Interviewer: A tyrosine flanked by arginines stands out on the strands of this site, in a bacterial DUF3127 domain-containing protein. The binder is a helical miniprotein of 63 residues.

Target: MSNKFETTGTLKAIMDTQQISDRFRKREFALEIADGNYPQMVKFQLVQDKCELLDTFKVGDELKVHFNLKGREYTRRDTGATDYFTNIEAWRLEAAGNGAAAGDGMNQDFGPGPDDYDQRGPADDDPPF

Starting binder: SKLEKVIEKYGANFFIFAIKVLKKARKSGKFKTKKEALKYFEEEFGDAFDKDFFEVVYEEIMN

In silico complex, binder last:
């Protein structure tokens, strides 16, 4: 089983690129992922040149996100306590479902459908988390 | 690059943590030379340690 996963969701937050040091930068974003009755707000990280992947997207876009689970165990010498460092590292972003476009693909599903089908789906009234 | 491989191997969050640990140790006077820093690093990160990890973290704090 490989450490390559993918999920889809709504881009809910785009954070500024953080220059951690002269040679290392990261950028974070939040994705709303449908999960039955309780949507999940999940923070993803982009590192280095991947920070630019968000440049072509905006809040509200539907994304397919390809990611790895990154982690390291660390045991404190002074206490013996063990911690786990985890981040969800995205490496590829793709548009999914064309959230901003008129529903041209959706028009294919209704022969005698109403002319106002170009509405792009239900109004977004999800609360921010 | 060596930096990119370290980030890939250890992940960004642990890398940032290691930078913070070594910066704090330097500010507290735990080391003054690179040799002393290496010894401190080995004692602190023994099971996570490799030479490339130390070299990259040390360069980040010395810039």
């Amino acid at each position: 089983m490989s450490n390559k996963f993918e999920t889809t969701g709504t881009l809910k937050a785009i954070m500024d690129t953080q220059q951690i040091s002269d040679r290392f930068r990261k950028r974070e974003f939040a994705l709303e992922i449908a999960d039955g009755n309780y949507p999940q707000m999940v923070k993803f990280q982009l590192v280095q040149d991947k920070c630019e992947l968000l440049d072509t997207f905006k809040v509200g876009d539907e994304l397919k996100v390809h990611f790895n689970l990154k982690g390291r165990e660390y045991t404190r010498r002074d206490t013996g306590a063990t911690d786990y460092f985890t981040n969800i590292e995205a490496w590829r972003l793709e548009a999914a479902g064309n959230g901003a476009a008129a529903g041209d693909g959706m028009n294919q599903d209704f022969g005698p459908g109403p002319d106002d089908y170009d509405q792009r789906g239900p109004a977004d009234d999800d609360p921010p988390f | 690059s060596k930096l990119e491989k370290v980030i890939e191997k250890y992940g960004a969050n642990f890398f940032i943590f290691a930078i913070k640990v070594l910066k704090k140790a330097r500010k507290s006077g735990k080391f003054k030379t690179k040799k002393e820093a290496l010894k401190y690093f080995e004692e602190e990160f023994g099971d996570a340690f490799d030479k490339d990890f130390f070299e990259v973290v040390y360069e980040e704090i010395m810039n």

What kind of evidence do we have?

Designer: Structures and binding changes alike are computed, not measured. Each variant mutates the best binder so far, the incumbent, and is compared with it.

Interviewer: After the Asn63Gln mutation, does binding go down?

Designer: No, it is predicted to stay level, so the starting design remains. The binder's terminal residue goes from grazing target Asp22 and Arg23 to resting against Asp22, apparently to little effect.

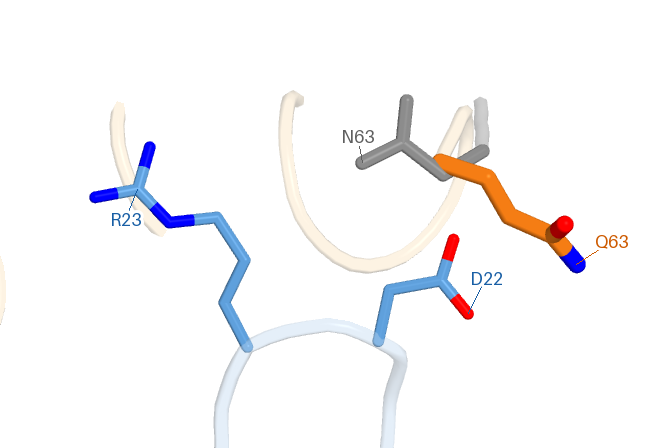
Asn63Gln near target Asp22 and Arg23, with the old side chain gray, the new one orange and target residues blue. Throughout, dashed lines are the polar contacts of just the one model drawn; the discussion ignores those that don't recur across predictions.

Interviewer: Explain briefly how Phe15Leu, Ala48Tyr and Phe49Ala change binding.

Designer: They boost predicted binding and are carried forward. In a binder loop, Ala48 only brushes target Arg72, whereas Tyr48 lies along Glu73, Tyr74 and Thr75 and hydrogen-bonds to Thr75. Leu15 keeps the contact with target Phe24, and position 49 stays off the interface. No single mutation can be credited.

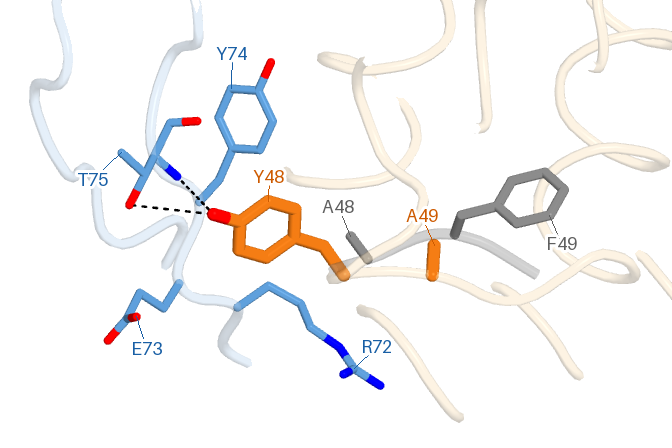
Ala48Tyr and Phe49Ala, with target Arg72, Glu73, Tyr74 and Thr75.

Interviewer: Does the Lys9Leu, Tyr10Phe, Ile19Glu variant bind less well than the incumbent?

Designer: Yes, far less well in the prediction, with no reliable placement. In the incumbent, Lys9 and Tyr10 meet target Arg72, and Ile19 touches target Phe24. A charge beside that ring may be costly.

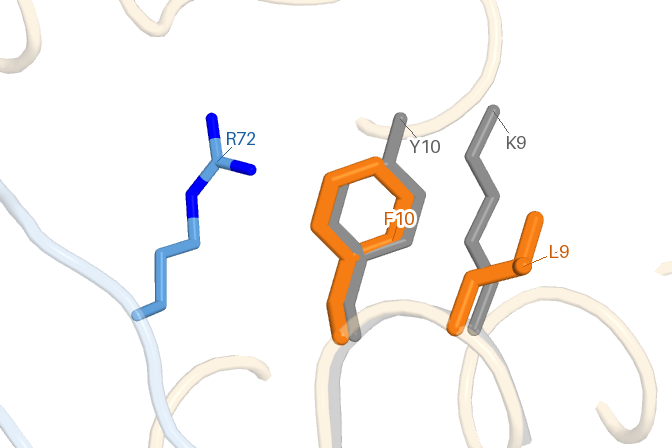
Tyr10Phe and Lys9Leu beside target Arg72.

Interviewer: Does binding fall after Leu3Met?

Designer: No, predicted binding rises, and Met3 is kept. In the first helix, leucine touches target Arg23, while the longer, flexible methionine also reaches Phe24, which may explain the gain.

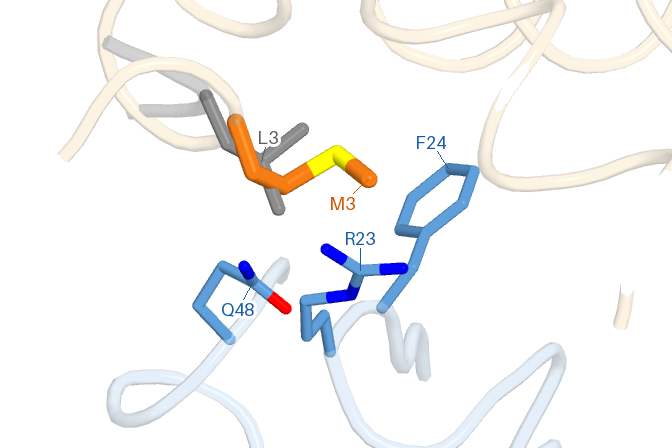
Leu3Met with target Arg23, Phe24 and Gln48.

Interviewer: What do Tyr10Leu, Glu43Leu and Tyr48His do to binding?

Designer: They leave modelled binding about as is, so the incumbent stays. The binder shifts, with Leu10 still against target Arg72. Leu43 swaps a salt bridge to target Arg77 for simple contact, and His48 trades the bonds to target Thr75 for one to the Glu73 backbone.

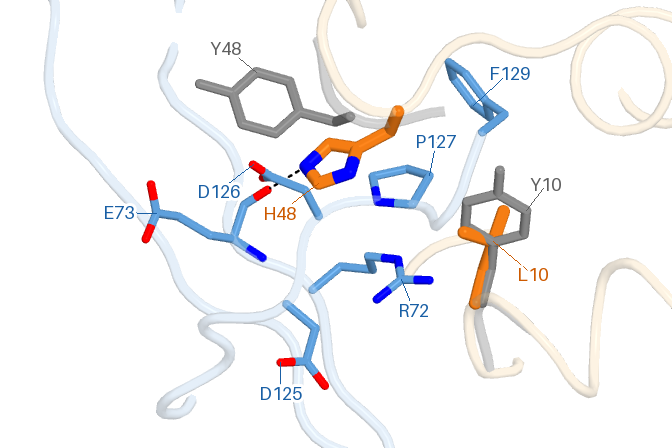
Tyr48His and Tyr10Leu with target Arg72 and Glu73, the old binder laid onto the new pose.

Interviewer: Does the Met3Leu, Gly46Arg variant bind less well?

Designer: No, it is predicted to bind about as well, and is not adopted. Leucine now reaches both target Arg23 and Phe24, so that reach is not unique to methionine. The binder's loop residue 46 finds no lasting partner either way.

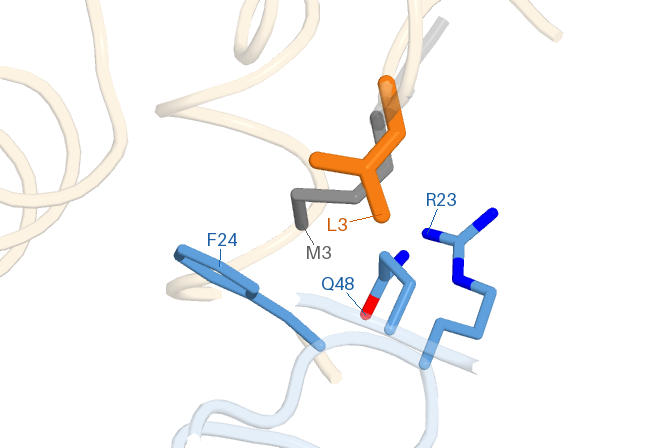
Met3Leu with target Arg23, Phe24 and Gln48.

Interviewer: After Glu4Asn, Lys9Asp and Asn13Thr, does binding drop?

Designer: No, computed binding goes up, making this the incumbent. Asn4 preserves the hydrogen bond to target Gln48, and Asp9 makes a backbone hydrogen bond with target Arg72, which Lys9 only skims here. Thr13 gives up bonds to target Gln45 and Thr86 but bonds to Asn87 and touches Phe85. Their separate shares are unknown.

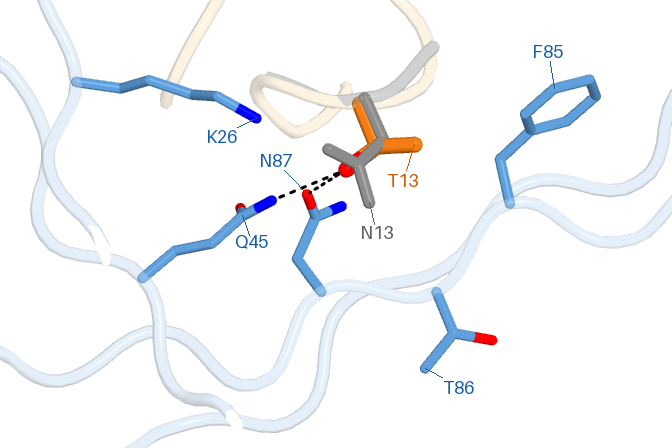
Asn13Thr among target Gln45, Phe85, Thr86 and Asn87.

Interviewer: How do Ile7Thr, Glu8Ile and Ile16Glu affect binding?

Designer: They erode predicted binding severely and are dropped. The binder moves, Thr7 loses isoleucine's hold on target Phe24, Val47 and Gln48, and Ile8 trades bonds with Lys70 for contact with Phe24. Glu16 gains a salt bridge to target Lys26 but leaves Phe24. I infer that this cannot repay the lost nonpolar contact.

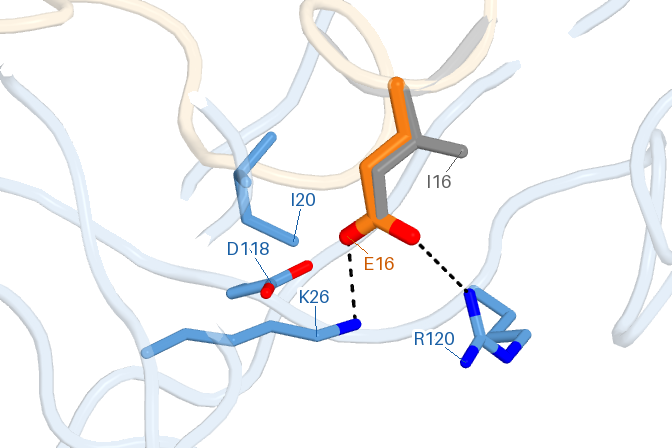
Ile16Glu with target Ile20 and Lys26, the old binder laid onto the new pose.

Interviewer: Does the Met3Leu, Glu8Asn, Phe14Met variant bind less well?

Designer: Yes, much less well, the model predicts. Leu3 and Met14 keep their predecessors' partners, but neutral Asn8 replaces a salt bridge and backbone bond to target Lys70 with a side-chain hydrogen bond. Binder Tyr48 also lets go of target Thr75. The cause is not isolated.

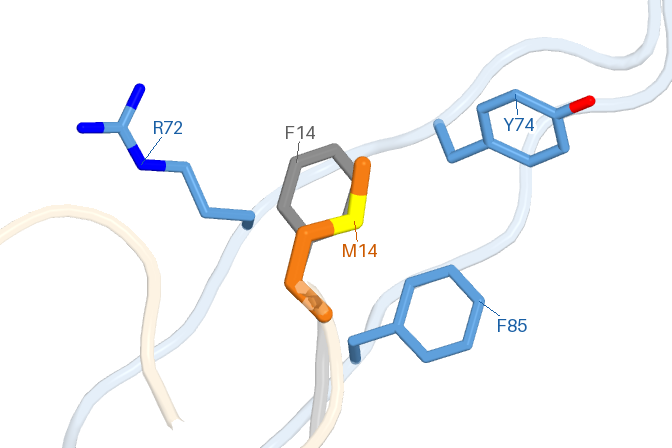
Phe14Met with target Arg72, Tyr74 and Phe85.

Interviewer: Does binding decline after Glu44Asp, Val56Leu and Glu60Asp?

Designer: Yes, predicted binding falls steeply, and no dependable complex emerges. Binder Glu44 normally hydrogen-bonds to target Tyr74, Val56 makes a backbone bond with target Arg23, and Glu60 engages target Ser21 and Arg23. Aspartate keeps the charge but may be too short.

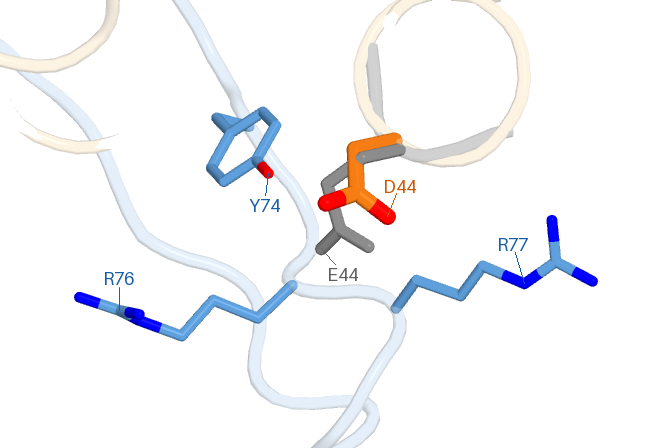
Glu44Asp near target Tyr74, Arg76 and Arg77.

Interviewer: Explain what Phe14Glu does to binding.

Designer: It sharply erodes modelled binding, leaving no convincing pose. From the second helix, Phe14 nestles among target Arg72, Tyr74 and Phe85. A carboxylate presumably pays heavily for burial beside those rings, despite the nearby arginine.

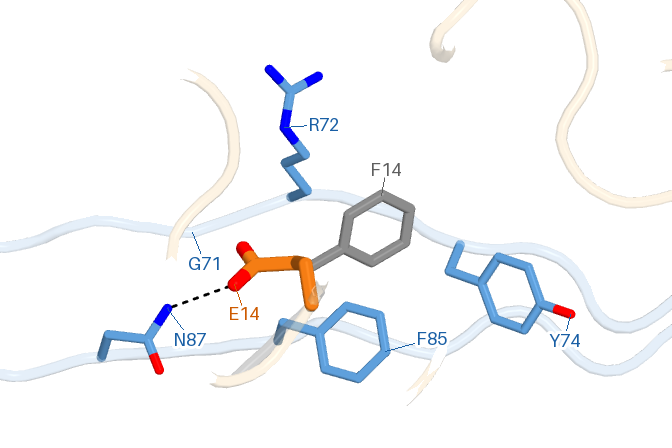
Phe14Glu with target Arg72, Tyr74, Phe85 and Asn87.

Interviewer: Does the Phe14Leu, Leu15Phe variant bind less well?

Designer: Yes, it is expected to bind far less well, and it cannot be placed reliably. The starting binder accommodates Phe15 against target Phe24, so I suspect Leu14, whose branched shape may fit poorly beside target Tyr74 and Phe85.

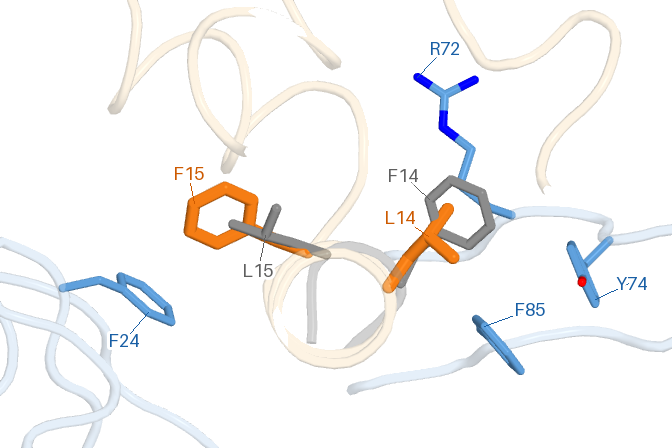
Phe14Leu and Leu15Phe with target Phe24, Arg72, Tyr74 and Phe85.

Interviewer: After Asp9Glu, Phe45Leu and Tyr48Arg, does binding weaken?

Designer: Yes, greatly, in the prediction. The binder shifts, Glu9 loses the bond to target Arg72, and Arg48 abandons the target strand from Arg72 to Thr75. Leu45 still touches target Tyr74, but binder Glu44 no longer bonds to it.

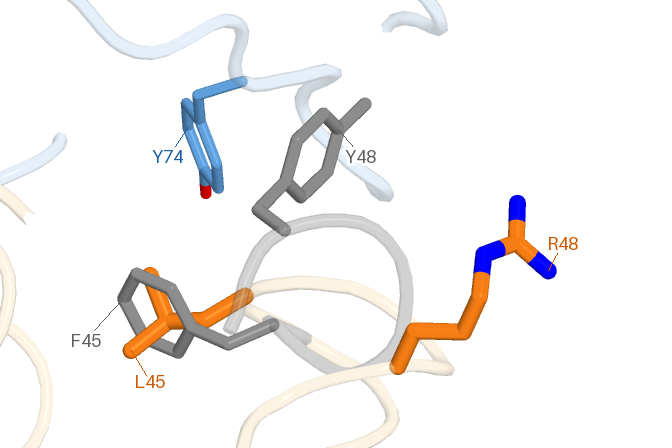
Tyr48Arg and Phe45Leu near target Tyr74, the old binder laid onto the new pose.

Interviewer: And how does Phe45Leu alone change binding?

Designer: It cuts predicted binding heavily, so the incumbent stands. This third-helix residue still meets target Tyr74, yet binder Glu44 loses its hydrogen bond there, and Tyr48 loses bonds to target Arg72 and Thr75. The phenyl ring probably helps position its neighbors, and losing it could suffice to explain the previous variant.

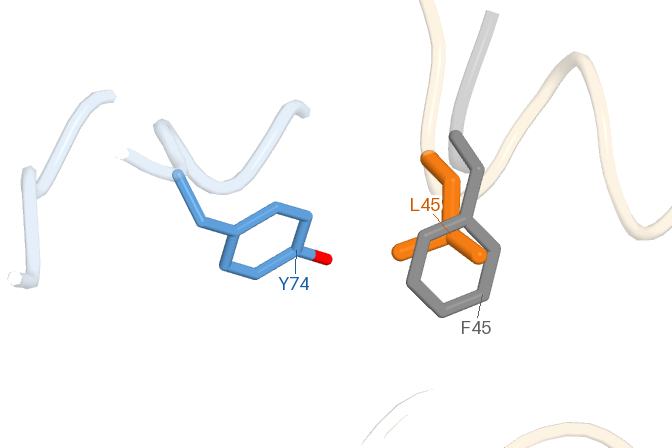
Phe45Leu against target Tyr74, the old binder laid onto the new pose.

Interviewer: Does the Thr13Asn, Val21Ile, Gly46Arg variant bind less well?

Designer: No, it is predicted to bind better and takes over. The restored Asn13 amide, both donor and acceptor, bonds to target Gln45, Asn87 and the Thr86 backbone. Ile21 just reaches target Arg76, and Arg46 now bonds to the target's Thr75 backbone and leans on Arg77. Both Asn13 and Thr13 thus appear in improved variants, neither in isolation.

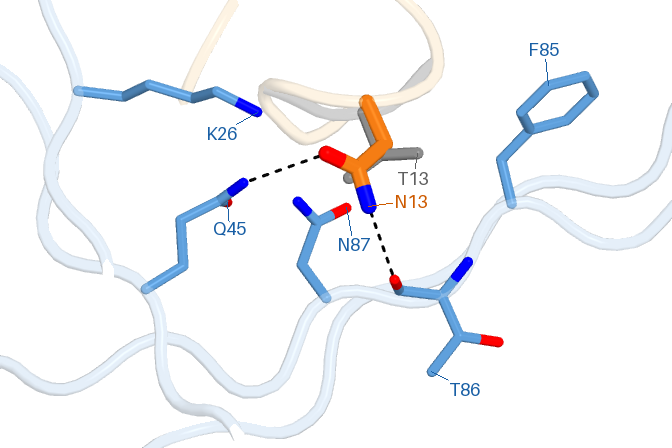
Thr13Asn among target Gln45, Phe85, Thr86 and Asn87.

Interviewer: Does binding go down after Asn4Glu, Phe14Met and Asn63Gln?

Designer: No, computed binding stays level, and the incumbent remains. Glu4 keeps the bond to target Gln48, and Gln63 only skirts the target. Met14 retains target Arg72 and Phe85 but loses Tyr74. Methionine therefore seems tolerable in some settings, perhaps because it can flex to fit.

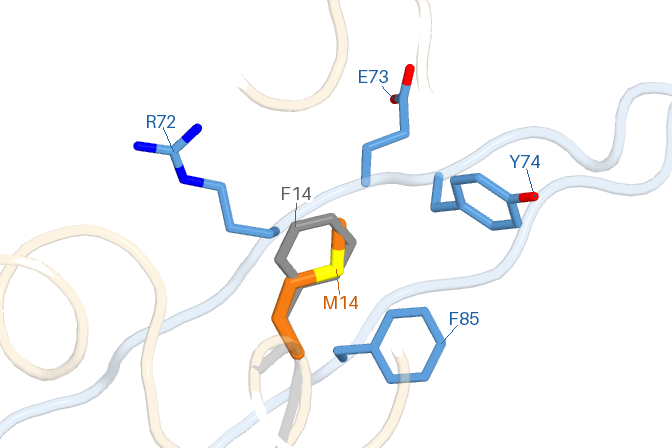
Phe14Met with target Arg72, Tyr74 and Phe85.

Interviewer: What does Tyr48Ser do?

Designer: It leaves predicted binding about the same, so Tyr48 stays. Serine gives up the ring's contacts along target Glu73 to Thr75, but keeps the backbone bond with Arg72 and adds a bond to the Glu73 backbone. The ring looks dispensable here.

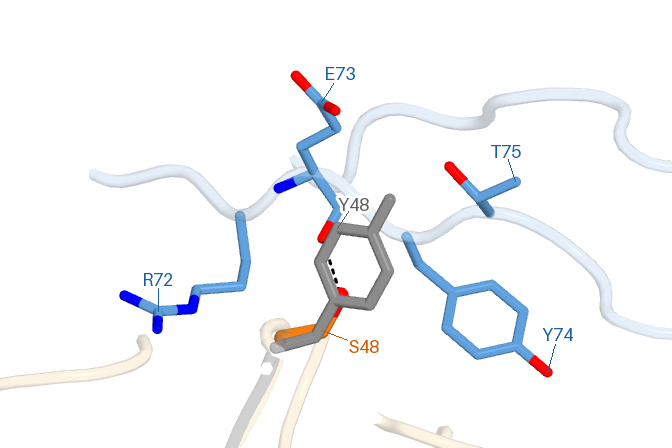
Tyr48Ser along target Arg72, Glu73, Tyr74 and Thr75.

Interviewer: Does the Lys23Arg, Lys35Glu variant bind less well?

Designer: Yes, it is predicted to bind less well and is set aside. Neither binder position holds a lasting contact before or after, so the contacts don't explain it.

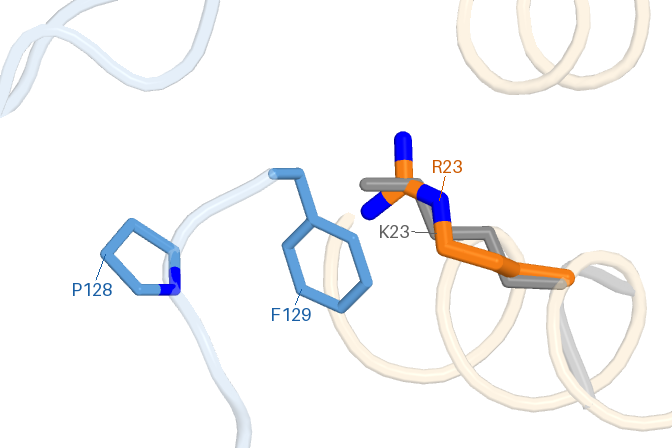
Lys23Arg with target Pro128 and Phe129, the old binder laid onto the new pose.

Interviewer: After Met3Leu and Lys23Arg, does binding fall?

Designer: No, predicted binding goes up, and both are kept. Leu3 retains target Arg23 and Phe24, while the binder's own Arg23 now hydrogen-bonds to the target's Ile20 backbone, which lysine does not. That may help, though the previous variant shows that arginine doesn't guarantee it.

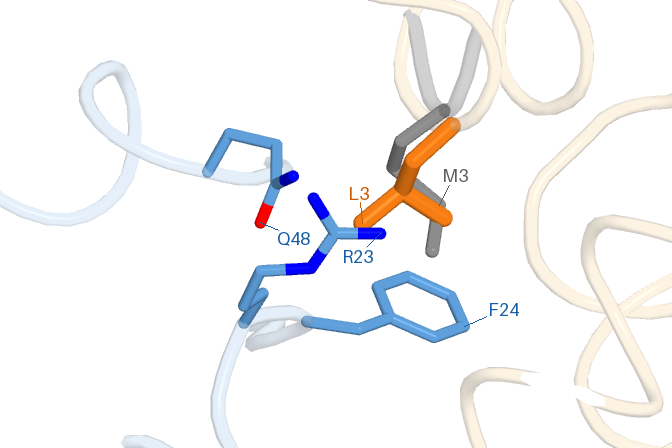
Met3Leu with target Arg23, Phe24 and Gln48, the old binder laid onto the new pose.

Interviewer: Which design comes out best overall?

Designer: That one. It is predicted to bind far better than the start, with a confidently modelled interface, and it carries Glu4Asn, Lys9Asp, Phe15Leu, Val21Ile, Lys23Arg, Gly46Arg, Ala48Tyr and Phe49Ala.

Final binder: SKLNKVIEDYGANFLIFAIKILRKARKSGKFKTKKEALKYFEEEFRDYADKDFFEVVYEEIMN

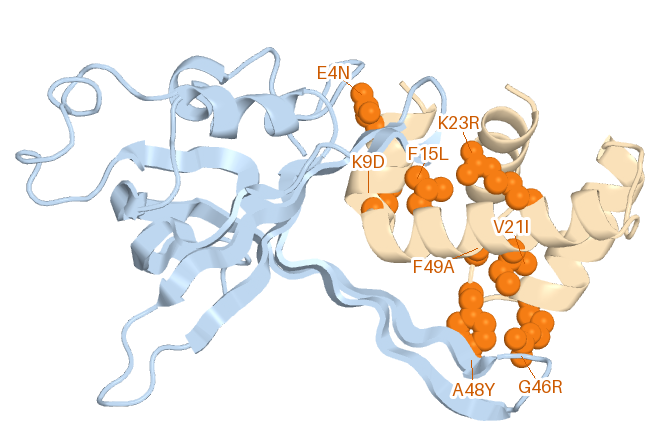
The final complex, target pale blue and binder pale orange, with side chains that differ from the start as orange spheres.

Interviewer: So what does this target want from a binder?

Designer: The predictions favor nonpolar cover for two aromatic patches. Target Tyr74 and Phe85 take rings from binder Phe14 and Phe17, with Phe45 also against Tyr74. Target Phe24 takes aliphatic side chains at binder positions 3, 7, 15, 16 and 19.

Around these patches, the predictions favor polar partners: binder Asn4 for target Gln48, Glu8 near Lys70, Asn13 or Thr13 for Asn87, Glu44 for Tyr74, and Glu60 for Ser21 and Arg23. Binder Arg23 and Arg46 can reach the target's backbone, and position 48 accepts tyrosine or serine.

The clearest things to avoid are glutamate at binder position 14 and leucine at 45, each predicted to be very costly alone. Leucine at 14, charges facing target Phe24 and shorter acids at 44 and 60 also look unfavorable, though that evidence comes only from combined mutations.